The starting design is a 91-residue minibinder modelled against an S24 family peptidase from Pseudomonas.

Target sequence: MNAALDFEIDDMPQLSLDDLMQIRAPWTYLVKIEGESMQGIGMYSGDLLVVDRSVEAKHGDIVIAAVNGEPTCKRMCREHGVLVLRSENPKYPSRYIMEGDTFEVWGVVRFSVRDHDRVSG

Starting binder sequence: GVLYDEVYTVTINGVEYTIIVRYEEENGKLFAVVFLNGNYILRFLVERKNEDGSITIIARVELIVDDDPDNPTLTIRIEGEDDVLEIIYRL

In silico complex, binder last:
Amino acid sequence: MNAALDFEIDDMPQLSLDDLMQIRAPWTYLVKIEGESMQGIGMYSGDLLVVDRSVEAKHGDIVIAAVNGEPTCKRMCREHGVLVLRSENPKYPSRYIMEGDTFEVWGVVRFSVRDHDRVSG
Amino acid sequence: GVLYDEVYTVTINGVEYTIIVRYEEENGKLFAVVFLNGNYILRFLVERKNEDGSITIIARVELIVDDDPDNPTLTIRIEGEDDVLEIIYRL
Repeated sequence: MNAALDFEIDDMPQLSLDDLMQIRAPWTYLVKIEGESMQGIGMYSGDLLVVDRSVEAKHGDIVIAAVNGEPTCKRMCREHGVLVLRSENPKYPSRYIMEGDTFEVWGVVRFSVRDHDRVSG
Repeated sequence: GVLYDEVYTVTINGVEYTIIVRYEEENGKLFAVVFLNGNYILRFLVERKNEDGSITIIARVELIVDDDPDNPTLTIRIEGEDDVLEIIYRL
């Protein structure tokens, strides 16, 4: 029986933000947001959002979605049996999803990334 | 029903990509539907016909192809409800 565990040394990957954020996965999409509706959670205009299309959105998730065909970035909440899309900015009203509305989730936001020096890009 | 398609072709690293923007009308609303190599990507509202017959433009669609051989992308820029969203799809 071979008791040596050399795998751990040879197989130790470098820590990578690409791996942490699953940037290279086929379900990962990037979305740049321009606007102020989510700034209450520290998501600002110009941020790059890392979006996962492989998961089902649940209460409390931030989603990229379309309501009646109109794209939006909001927190998805379920309150008293009603689906509500909330901005993270009190200047922007919540949107209740009512019978007859169409609601399509395009993905769930996992990370937001901010470049503090975009002049060089 | 389908009104018309806009077809764009780009070749990156010897691979051909076909992007189709299909415009569909439904109950006074004009939708744009984006396909990449025949695969559905997105459908979103572009225009709405008002009761007085005038047209309200809901969104402008801008397709931006970055043909960088190391990181080719398709960006769909859409004016959303509260924010502008640039959806970046890796090719």

The binder's eighth strand pairs with a target strand: binder Val84, Glu86 and Ile88 form backbone hydrogen bonds with target Glu34, Lys32 and Leu30, respectively. Between them, binder Leu85 and Ile87 lie on a largely nonpolar surface that includes target Val31, Ile33, Pro71 and Trp106. From the binder's fourth strand, Leu42 and Phe44 also reach target Trp106, while the binder loop carrying Asp82 and Asp83 adds polar contacts.

All structures here are computer models, and every effect on binding is predicted from them rather than measured.

## Variant 1: N39E

Binder Asn39, in the fourth strand, has no consistent contact with the target. Swapping it for glutamate leaves predicted binding about the same. Glu39 finds no steady partner either, so the added charge probably sits too far away to matter.

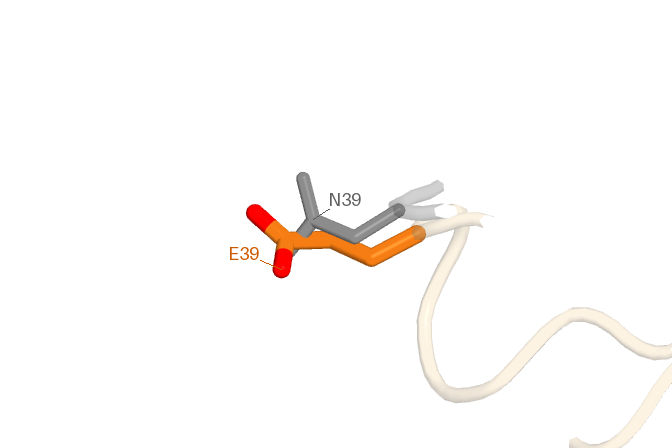
Close-up of N39E, with the old side chain gray and the new one orange; target residues, blue in the close-ups, are too distant to appear here. Throughout, dashed lines are the polar contacts of just the one model drawn; the discussion ignores those that don't recur across predictions.

## Variant 2: I41S+E86R+R90I

Binder Ile41 grazes target Arg53. Binder Glu86 rests on target Lys32, near the like-charged target Glu34, and binder Arg90 hydrogen-bonds to the backbone of target Ile23 and Ala25. The variant ranks level with the start.

Binder Arg86 forms a salt bridge with target Glu34, but binder Arg77 loses its own bridge to that residue. Binder Ile90 gives up hydrogen bonds for packing against target Ile23 and Leu30. The gains and losses may simply cancel.

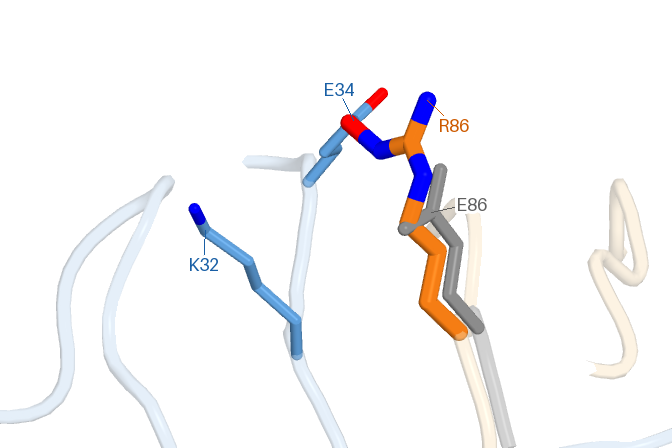
The E86R swap beside target Lys32 and Glu34.

## Variant 3: R43M+G80I+I87F

Binder Arg43 lightly touches target Gly69 and Trp106, binder Gly80 just reaches target Pro71, and binder Ile87 lies against target Val31 and Trp106. The predicted effect of the three swaps is neutral.

Binder Ile80 now presses on target Pro71, and binder Phe87 extends to target Ile64. However, binder Ile78 loses contact with target Pro71 and Trp106, suggesting that the larger side chains mostly redistribute the packing.

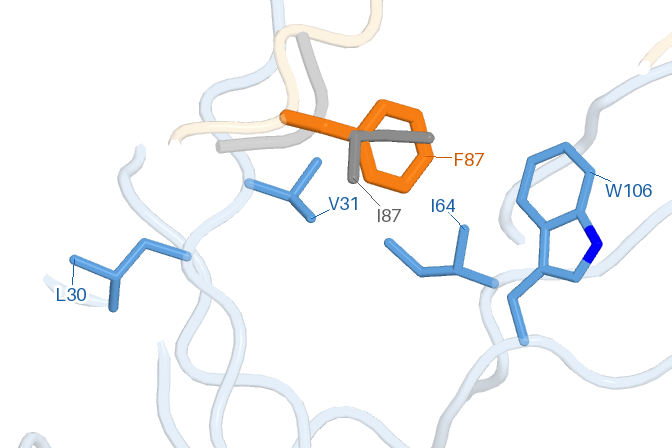
The I87F swap among target Leu30, Val31, Ile64 and Trp106.

## Variant 4: L42Q+D83H+Y89E

Binder Leu42 sits on target Trp106, binder Asp83 hydrogen-bonds to the target loop at Glu36 and Ser37, and binder Tyr89 leans on target Tyr29. This variant is predicted to bind far worse.

It cannot be placed reliably on the target, so its contacts are unknown. Putting polar side chains against aromatic target residues is a plausible cause, though neither L42Q nor Y89E is tested alone.

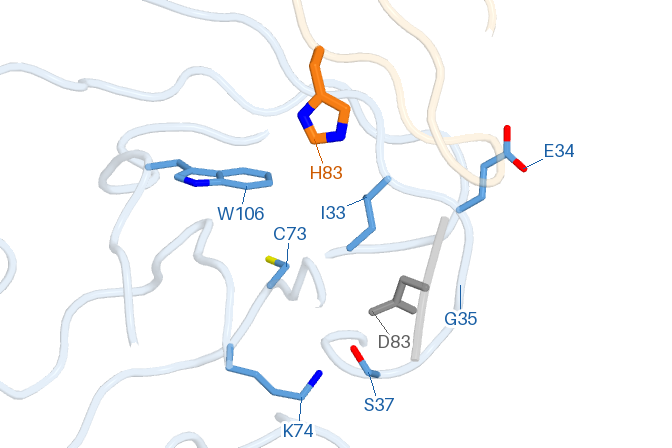
The D83H swap, overlaid on the earlier design's pose, with target residues including Ile33, Gly35 and Ser37.

## Variant 5: E86P

Binder Glu86 lies in the middle of the paired strand, its backbone hydrogen-bonded to target Lys32. Proline here is expected to hurt greatly, and no dependable binding arrangement emerges. Proline lacks the amide hydrogen used in strand pairing and restricts backbone shape, so it probably disrupts the binder's docking edge.

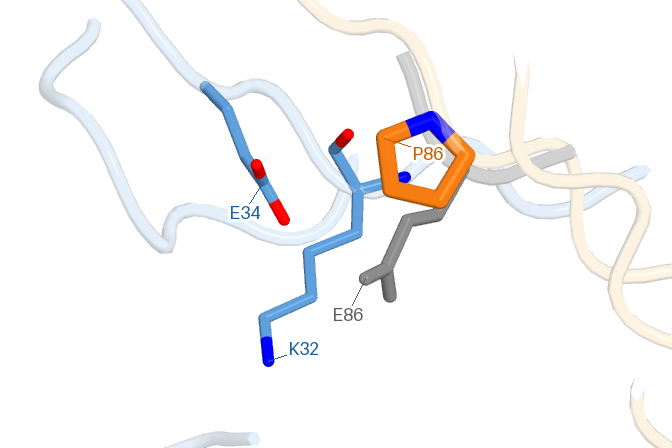
The E86P swap next to target Lys32 and Glu34.

## Variant 6: L42I+L45Y+D83L

Binder Leu42 touches target Trp106, binder Leu45 contacts target Gly69 and Glu70, and binder Asp83 bonds to target Glu36 and Ser37. The ranking hardly moves.

Binder Ile42 still meets target Trp106, and binder Tyr45 keeps the backbone hydrogen bond to target Gly69. Binder Leu83 settles against target Met38, Thr72 and Cys73, which may compensate for its lost polar bonds.

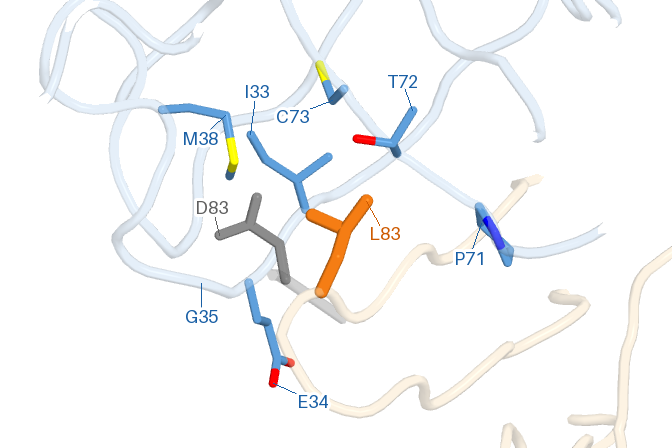
The D83L swap with nearby target residues, including Met38, Thr72 and Cys73.

## Variant 7: E81D

Binder Glu81, in the loop before the paired strand, only brushes target Glu70 and Pro71. Shortening it to aspartate is expected neither to help nor to hurt. Asp81 gains a hydrogen bond to target Thr72, but a bond made from a loop may be worth little more than the bonds to water it replaces.

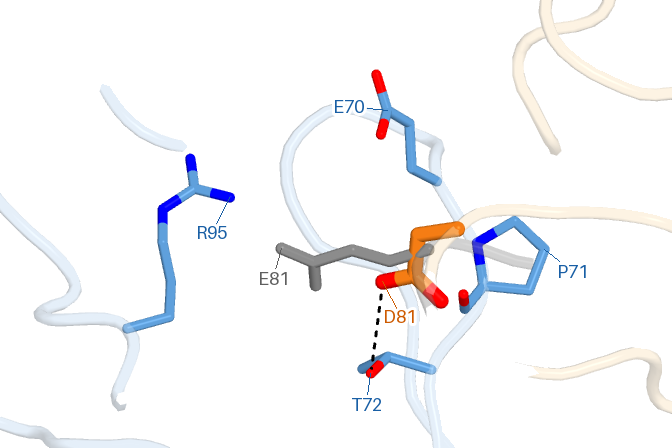
The E81D swap near target Glu70, Pro71, Thr72 and Arg95.

## Variant 8: R43M+V84R+L85E

Binder Arg43 makes only glancing contacts, binder Val84 pairs with target Glu34, and binder Leu85 nestles among target Val31, Ile33, Pro71 and Thr72. The predicted effect is strongly negative.

The modelled placement is too uncertain to read contacts from. Burying Glu85's charge in a mostly nonpolar pocket would be costly, making that swap a natural suspect, but V84R could also contribute. R43M has already appeared in a neutral combination.

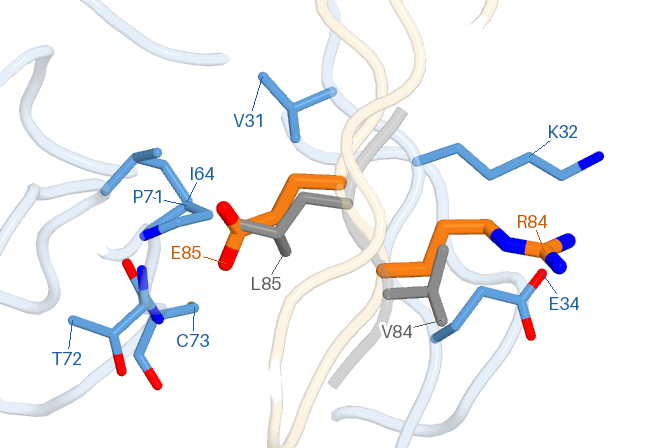
The L85E and V84R swaps with target residues including Val31, Glu34, Ile64 and Pro71.

## Variant 9: D83H

Binder Asp83 touches target Ile33 and Gly35 and hydrogen-bonds to target Glu36 and Ser37. With histidine as the only swap, the design ranks about the same as the start.

His83 bonds instead to the backbone of target Pro71, so this loop position seems able to change partners. That points toward L42Q, Y89E or the combination of swaps as the trouble in variant 4.

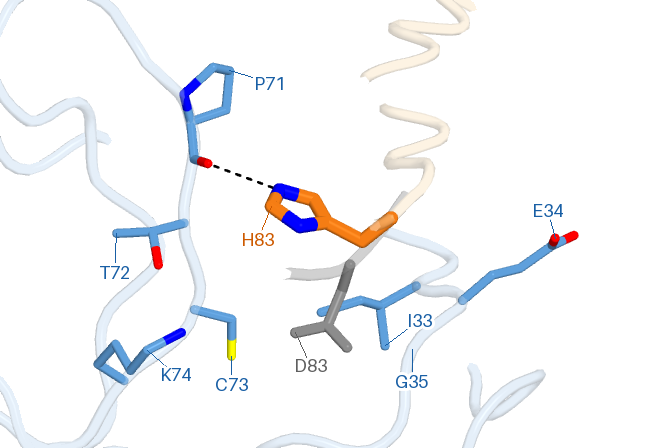
The D83H swap with target residues including Ile33, Gly35, Pro71 and Lys74.

## Variant 10: L85F

Binder Leu85 occupies the pocket lined by target Val31, Ile33, Pro71 and Thr72. With phenylalanine there, the design is predicted to bind better, and it becomes the best design so far.

The ring contacts target Ile33, Pro71 and Thr72, leaving target Val31 and reaching target Cys73. A larger, flat side chain probably fills the pocket more completely. The gain comes despite the loss of a salt bridge between binder Asp82 and target Lys74. L85F is carried forward.

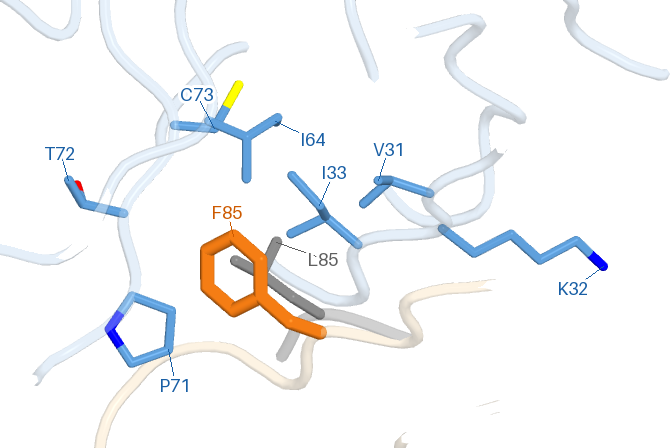
The L85F swap among target residues including Val31, Ile33, Pro71, Thr72 and Cys73.

## Variant 11: I41L

In the best design so far, binder Ile41 hydrogen-bonds through its backbone to target Arg53. Leucine makes no appreciable difference to predicted binding. Leu41 only skims that arginine, which suggests the bond contributes little.

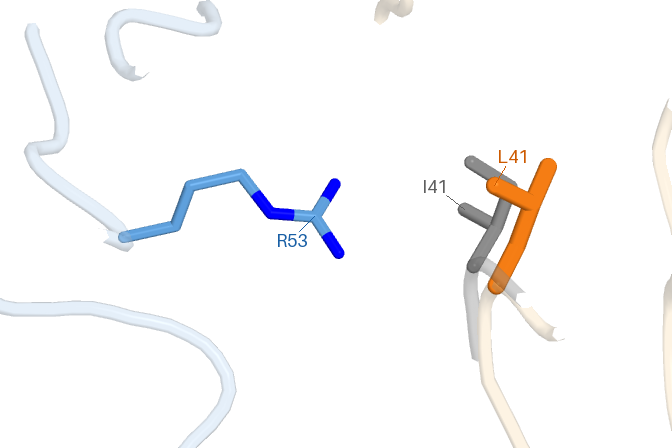
The I41L swap beside target Arg53.

## Variant 12: N39E

With Phe85 in the binder, its Asn39 still lacks a steady target partner. The predicted effect of glutamate is again neutral. Glu39 makes no lasting contact, as fits a position outside the interface.

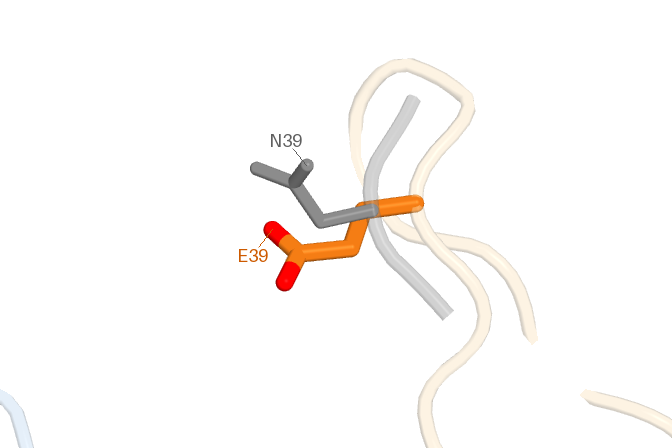
The N39E swap, with no target residue near enough to draw.

## Variant 13: V84Y+E86F+R90V

Binder Val84 and Glu86 pair with target Glu34 and Lys32, while binder Arg90 now only grazes target Ile23. The variant ranks worse than the best design so far.

The backbone pairing survives, and binder Phe86 lies across target Lys32 and Glu34. That glutamate, however, loses its packing with binder position 84 and its salt bridge with binder Arg77. Binder Val90 makes only faint contacts. Aromatic rings may suit this charged face poorly, though the swaps cannot be judged separately.

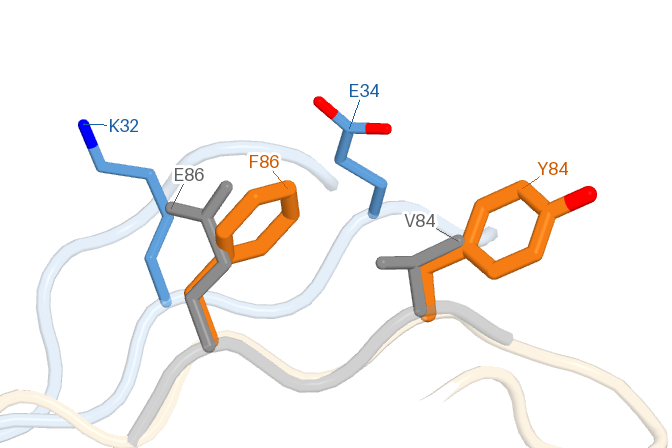
The E86F and V84Y swaps opposite target Lys32 and Glu34.

## Variant 14: E86D

Binder Glu86 pairs with target Lys32 and holds its charge near target Glu34. Aspartate is predicted to bind about equally well. The shorter side chain keeps the pairing and avoids the close like charge, but binder Arg77 loses its bridge to target Glu34, perhaps offsetting any relief.

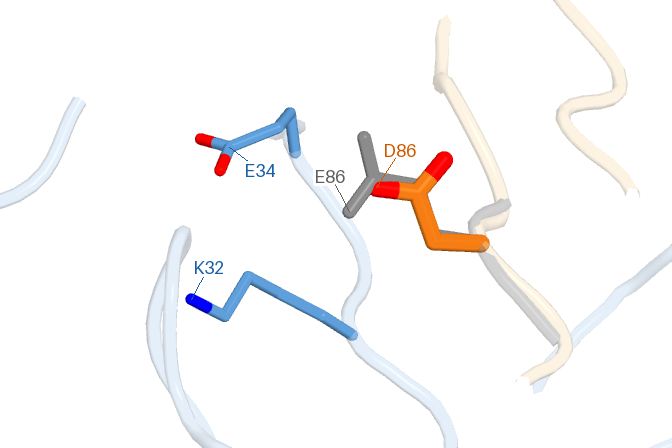
The E86D swap alongside target Lys32 and Glu34.

## Variant 15: F85N

Binder Phe85 fits against target Ile33, Pro71, Thr72 and Cys73. Swapping it for asparagine is expected to hurt.

Asn85 hydrogen-bonds to target Lys32 and Glu34 but leaves the pocket contacts behind. The strand pairing also shifts, with binder Asp83 replacing Val84 as the backbone partner of target Glu34. New hydrogen bonds apparently cannot make up for the ring's packing.

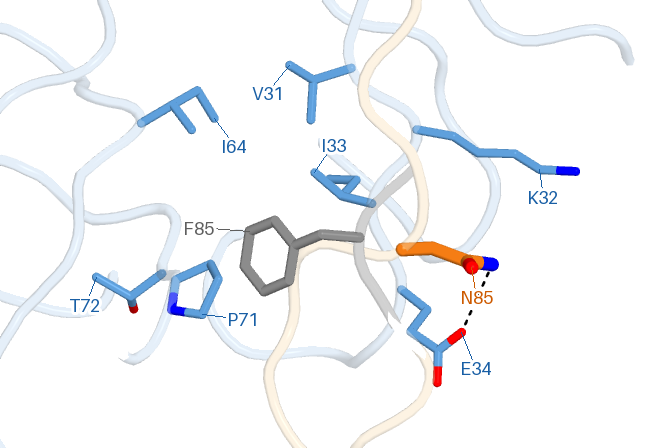
The F85N swap with target residues including Lys32, Ile33, Glu34 and Pro71.

## Variant 16: L42W+R43F+D82F

Binder Leu42 rests on target Trp106, whereas binder Arg43 and Asp82 scarcely touch the target. With all three made aromatic, the design ranks far worse.

Binder Trp42 spreads over target Ile64, Ala65, Ala66 and Trp106, binder Phe82 meets target Tyr92, and binder Phe43 stays marginal. Meanwhile, binder Ile78 and Ile87 lose contact with target Trp106 and Tyr29, respectively. The added bulk may disturb the fit, but the contacts do not clearly explain so large a drop.

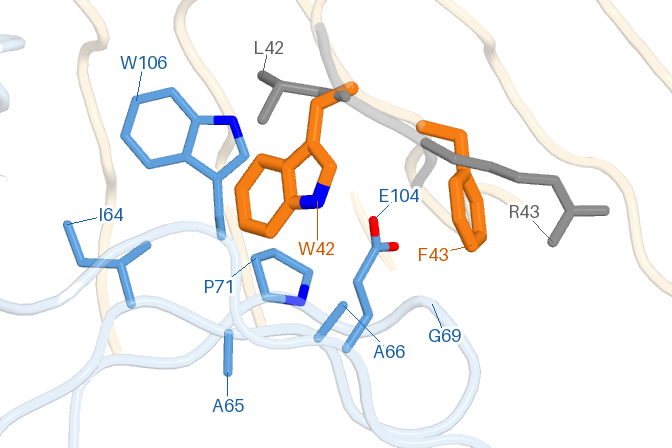
The L42W and R43F swaps with target residues including Ile64, Ala66, Glu104 and Trp106.

## Variant 17: V65P+R77P+E86P

Binder Val65, in the sixth strand, has no steady target contact. Binder Arg77, in the seventh, bridges to target Glu34, and binder Glu86 pairs with target Lys32. The predicted effect of three prolines is large and negative.

Binder Pro77 loses the bridge, and binder Ile87 comes away from target Val31. Binder Pro86 retains backbone bonding to target Lys32, although it can only act as an acceptor. The prolines probably strain the binder's sheet, and E86P alone ranked far worse in variant 5.

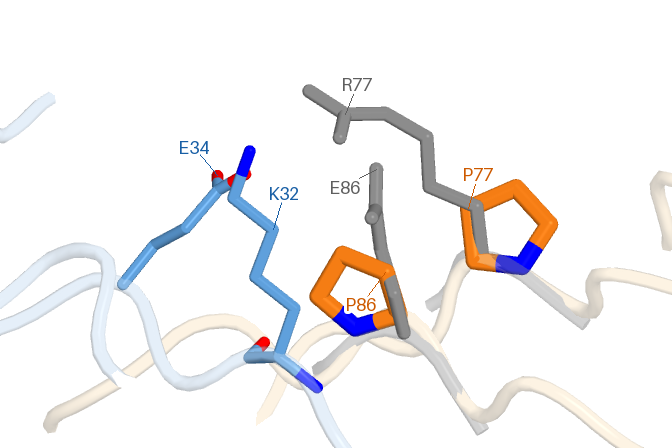
The E86P and R77P swaps with target Lys32 and Glu34.

## Variant 18: F44V+D83Q+F85Y

Binder Phe44 touches target Trp106, binder Asp83 now only skims the target stretch from Ile33 to Ser37, and binder Phe85 fills the pocket by target Ile33 and Pro71. This variant ranks better and becomes the best design so far, with all three swaps carried forward.

Binder Tyr85 keeps a ring in the pocket, reaches target Ile64 and hydrogen-bonds to the backbone of target Cys73. Binder Gln83 bonds to target Ser37, and binder Val44 still meets target Trp106, although binder Arg77 loses its salt bridge. Adding hydrogen bonds while preserving the packing is a plausible explanation, but no single swap can take the credit.

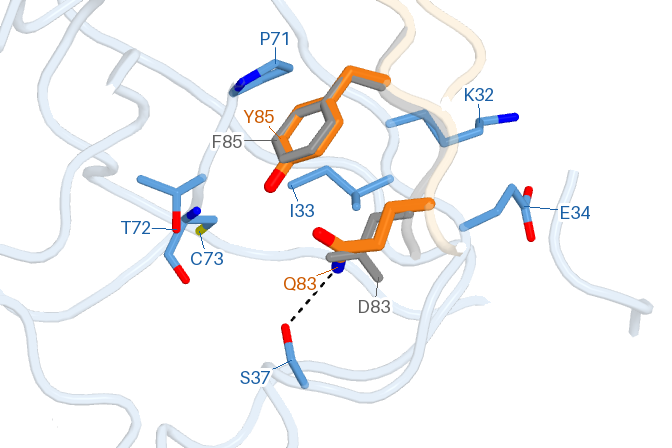
The F85Y and D83Q swaps with target residues including Ile33, Ser37, Pro71 and Cys73.

## Variant 19: N39E

Binder Asn39 has no stable target contact in the updated design either. Glutamate leaves the ranking essentially unchanged and is not kept. Glu39 just reaches target Arg53, presumably too loosely for the opposite charges to matter.

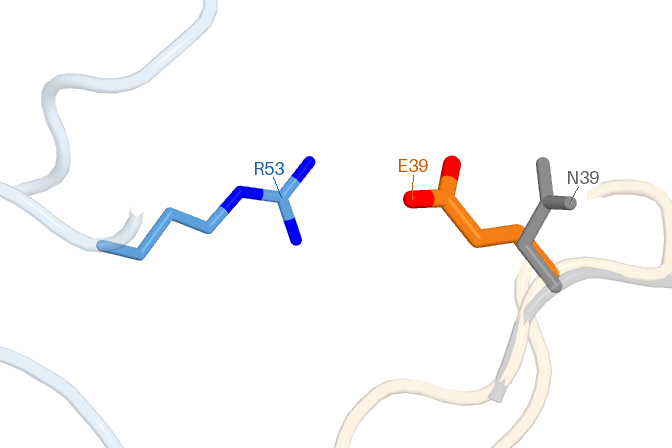
The N39E swap near target Arg53.

## The resulting design

The best design overall is variant 18, which carries F44V+D83Q+L85Y relative to the start. It is predicted to bind far better than the starting design, and its interface is modelled with confidence.

Final binder sequence: GVLYDEVYTVTINGVEYTIIVRYEEENGKLFAVVFLNGNYILRVLVERKNEDGSITIIARVELIVDDDPDNPTLTIRIEGEDQVYEIIYRL

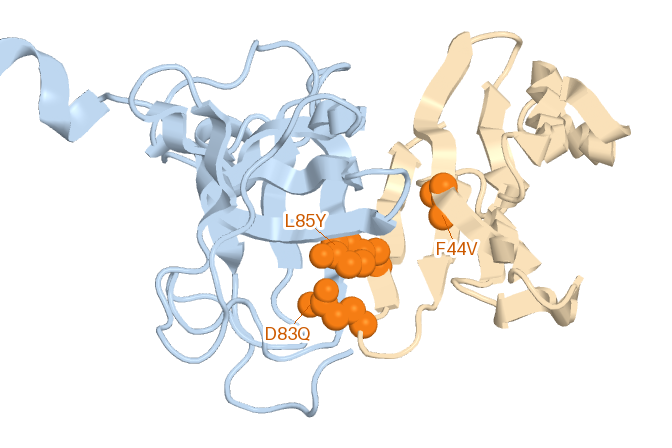
The whole final complex, with the target pale blue, the binder pale orange and the side chains that differ from the start as orange spheres.

## What this target wants

The predictions favor an unbroken binder strand whose positions 84, 86 and 88 pair with target Glu34, Lys32 and Leu30. Binder position 86 accepts glutamate or aspartate, and arginine in one combination, so its backbone appears to matter more than the sign of its charge.

The clearest side-chain preference is at binder position 85, which faces target Ile33, Pro71 and Thr72. Phenylalanine ranks above both leucine and asparagine, and the best design uses tyrosine, which also bonds to the backbone of target Cys73. Around target Trp106, that design keeps moderately sized nonpolar side chains at binder positions 42, 44, 78 and 87. Binder positions 39, 41, 81 and 83 are more forgiving, with Gln83 offering a hydrogen bond to target Ser37.

The predictions argue against proline in the paired strand and a small polar residue at binder position 85. Combined swaps also caution, less specifically, against a charge at 85, aromatic rings at both 84 and 86, polar replacements at 42 and 89, and extra bulk around 42.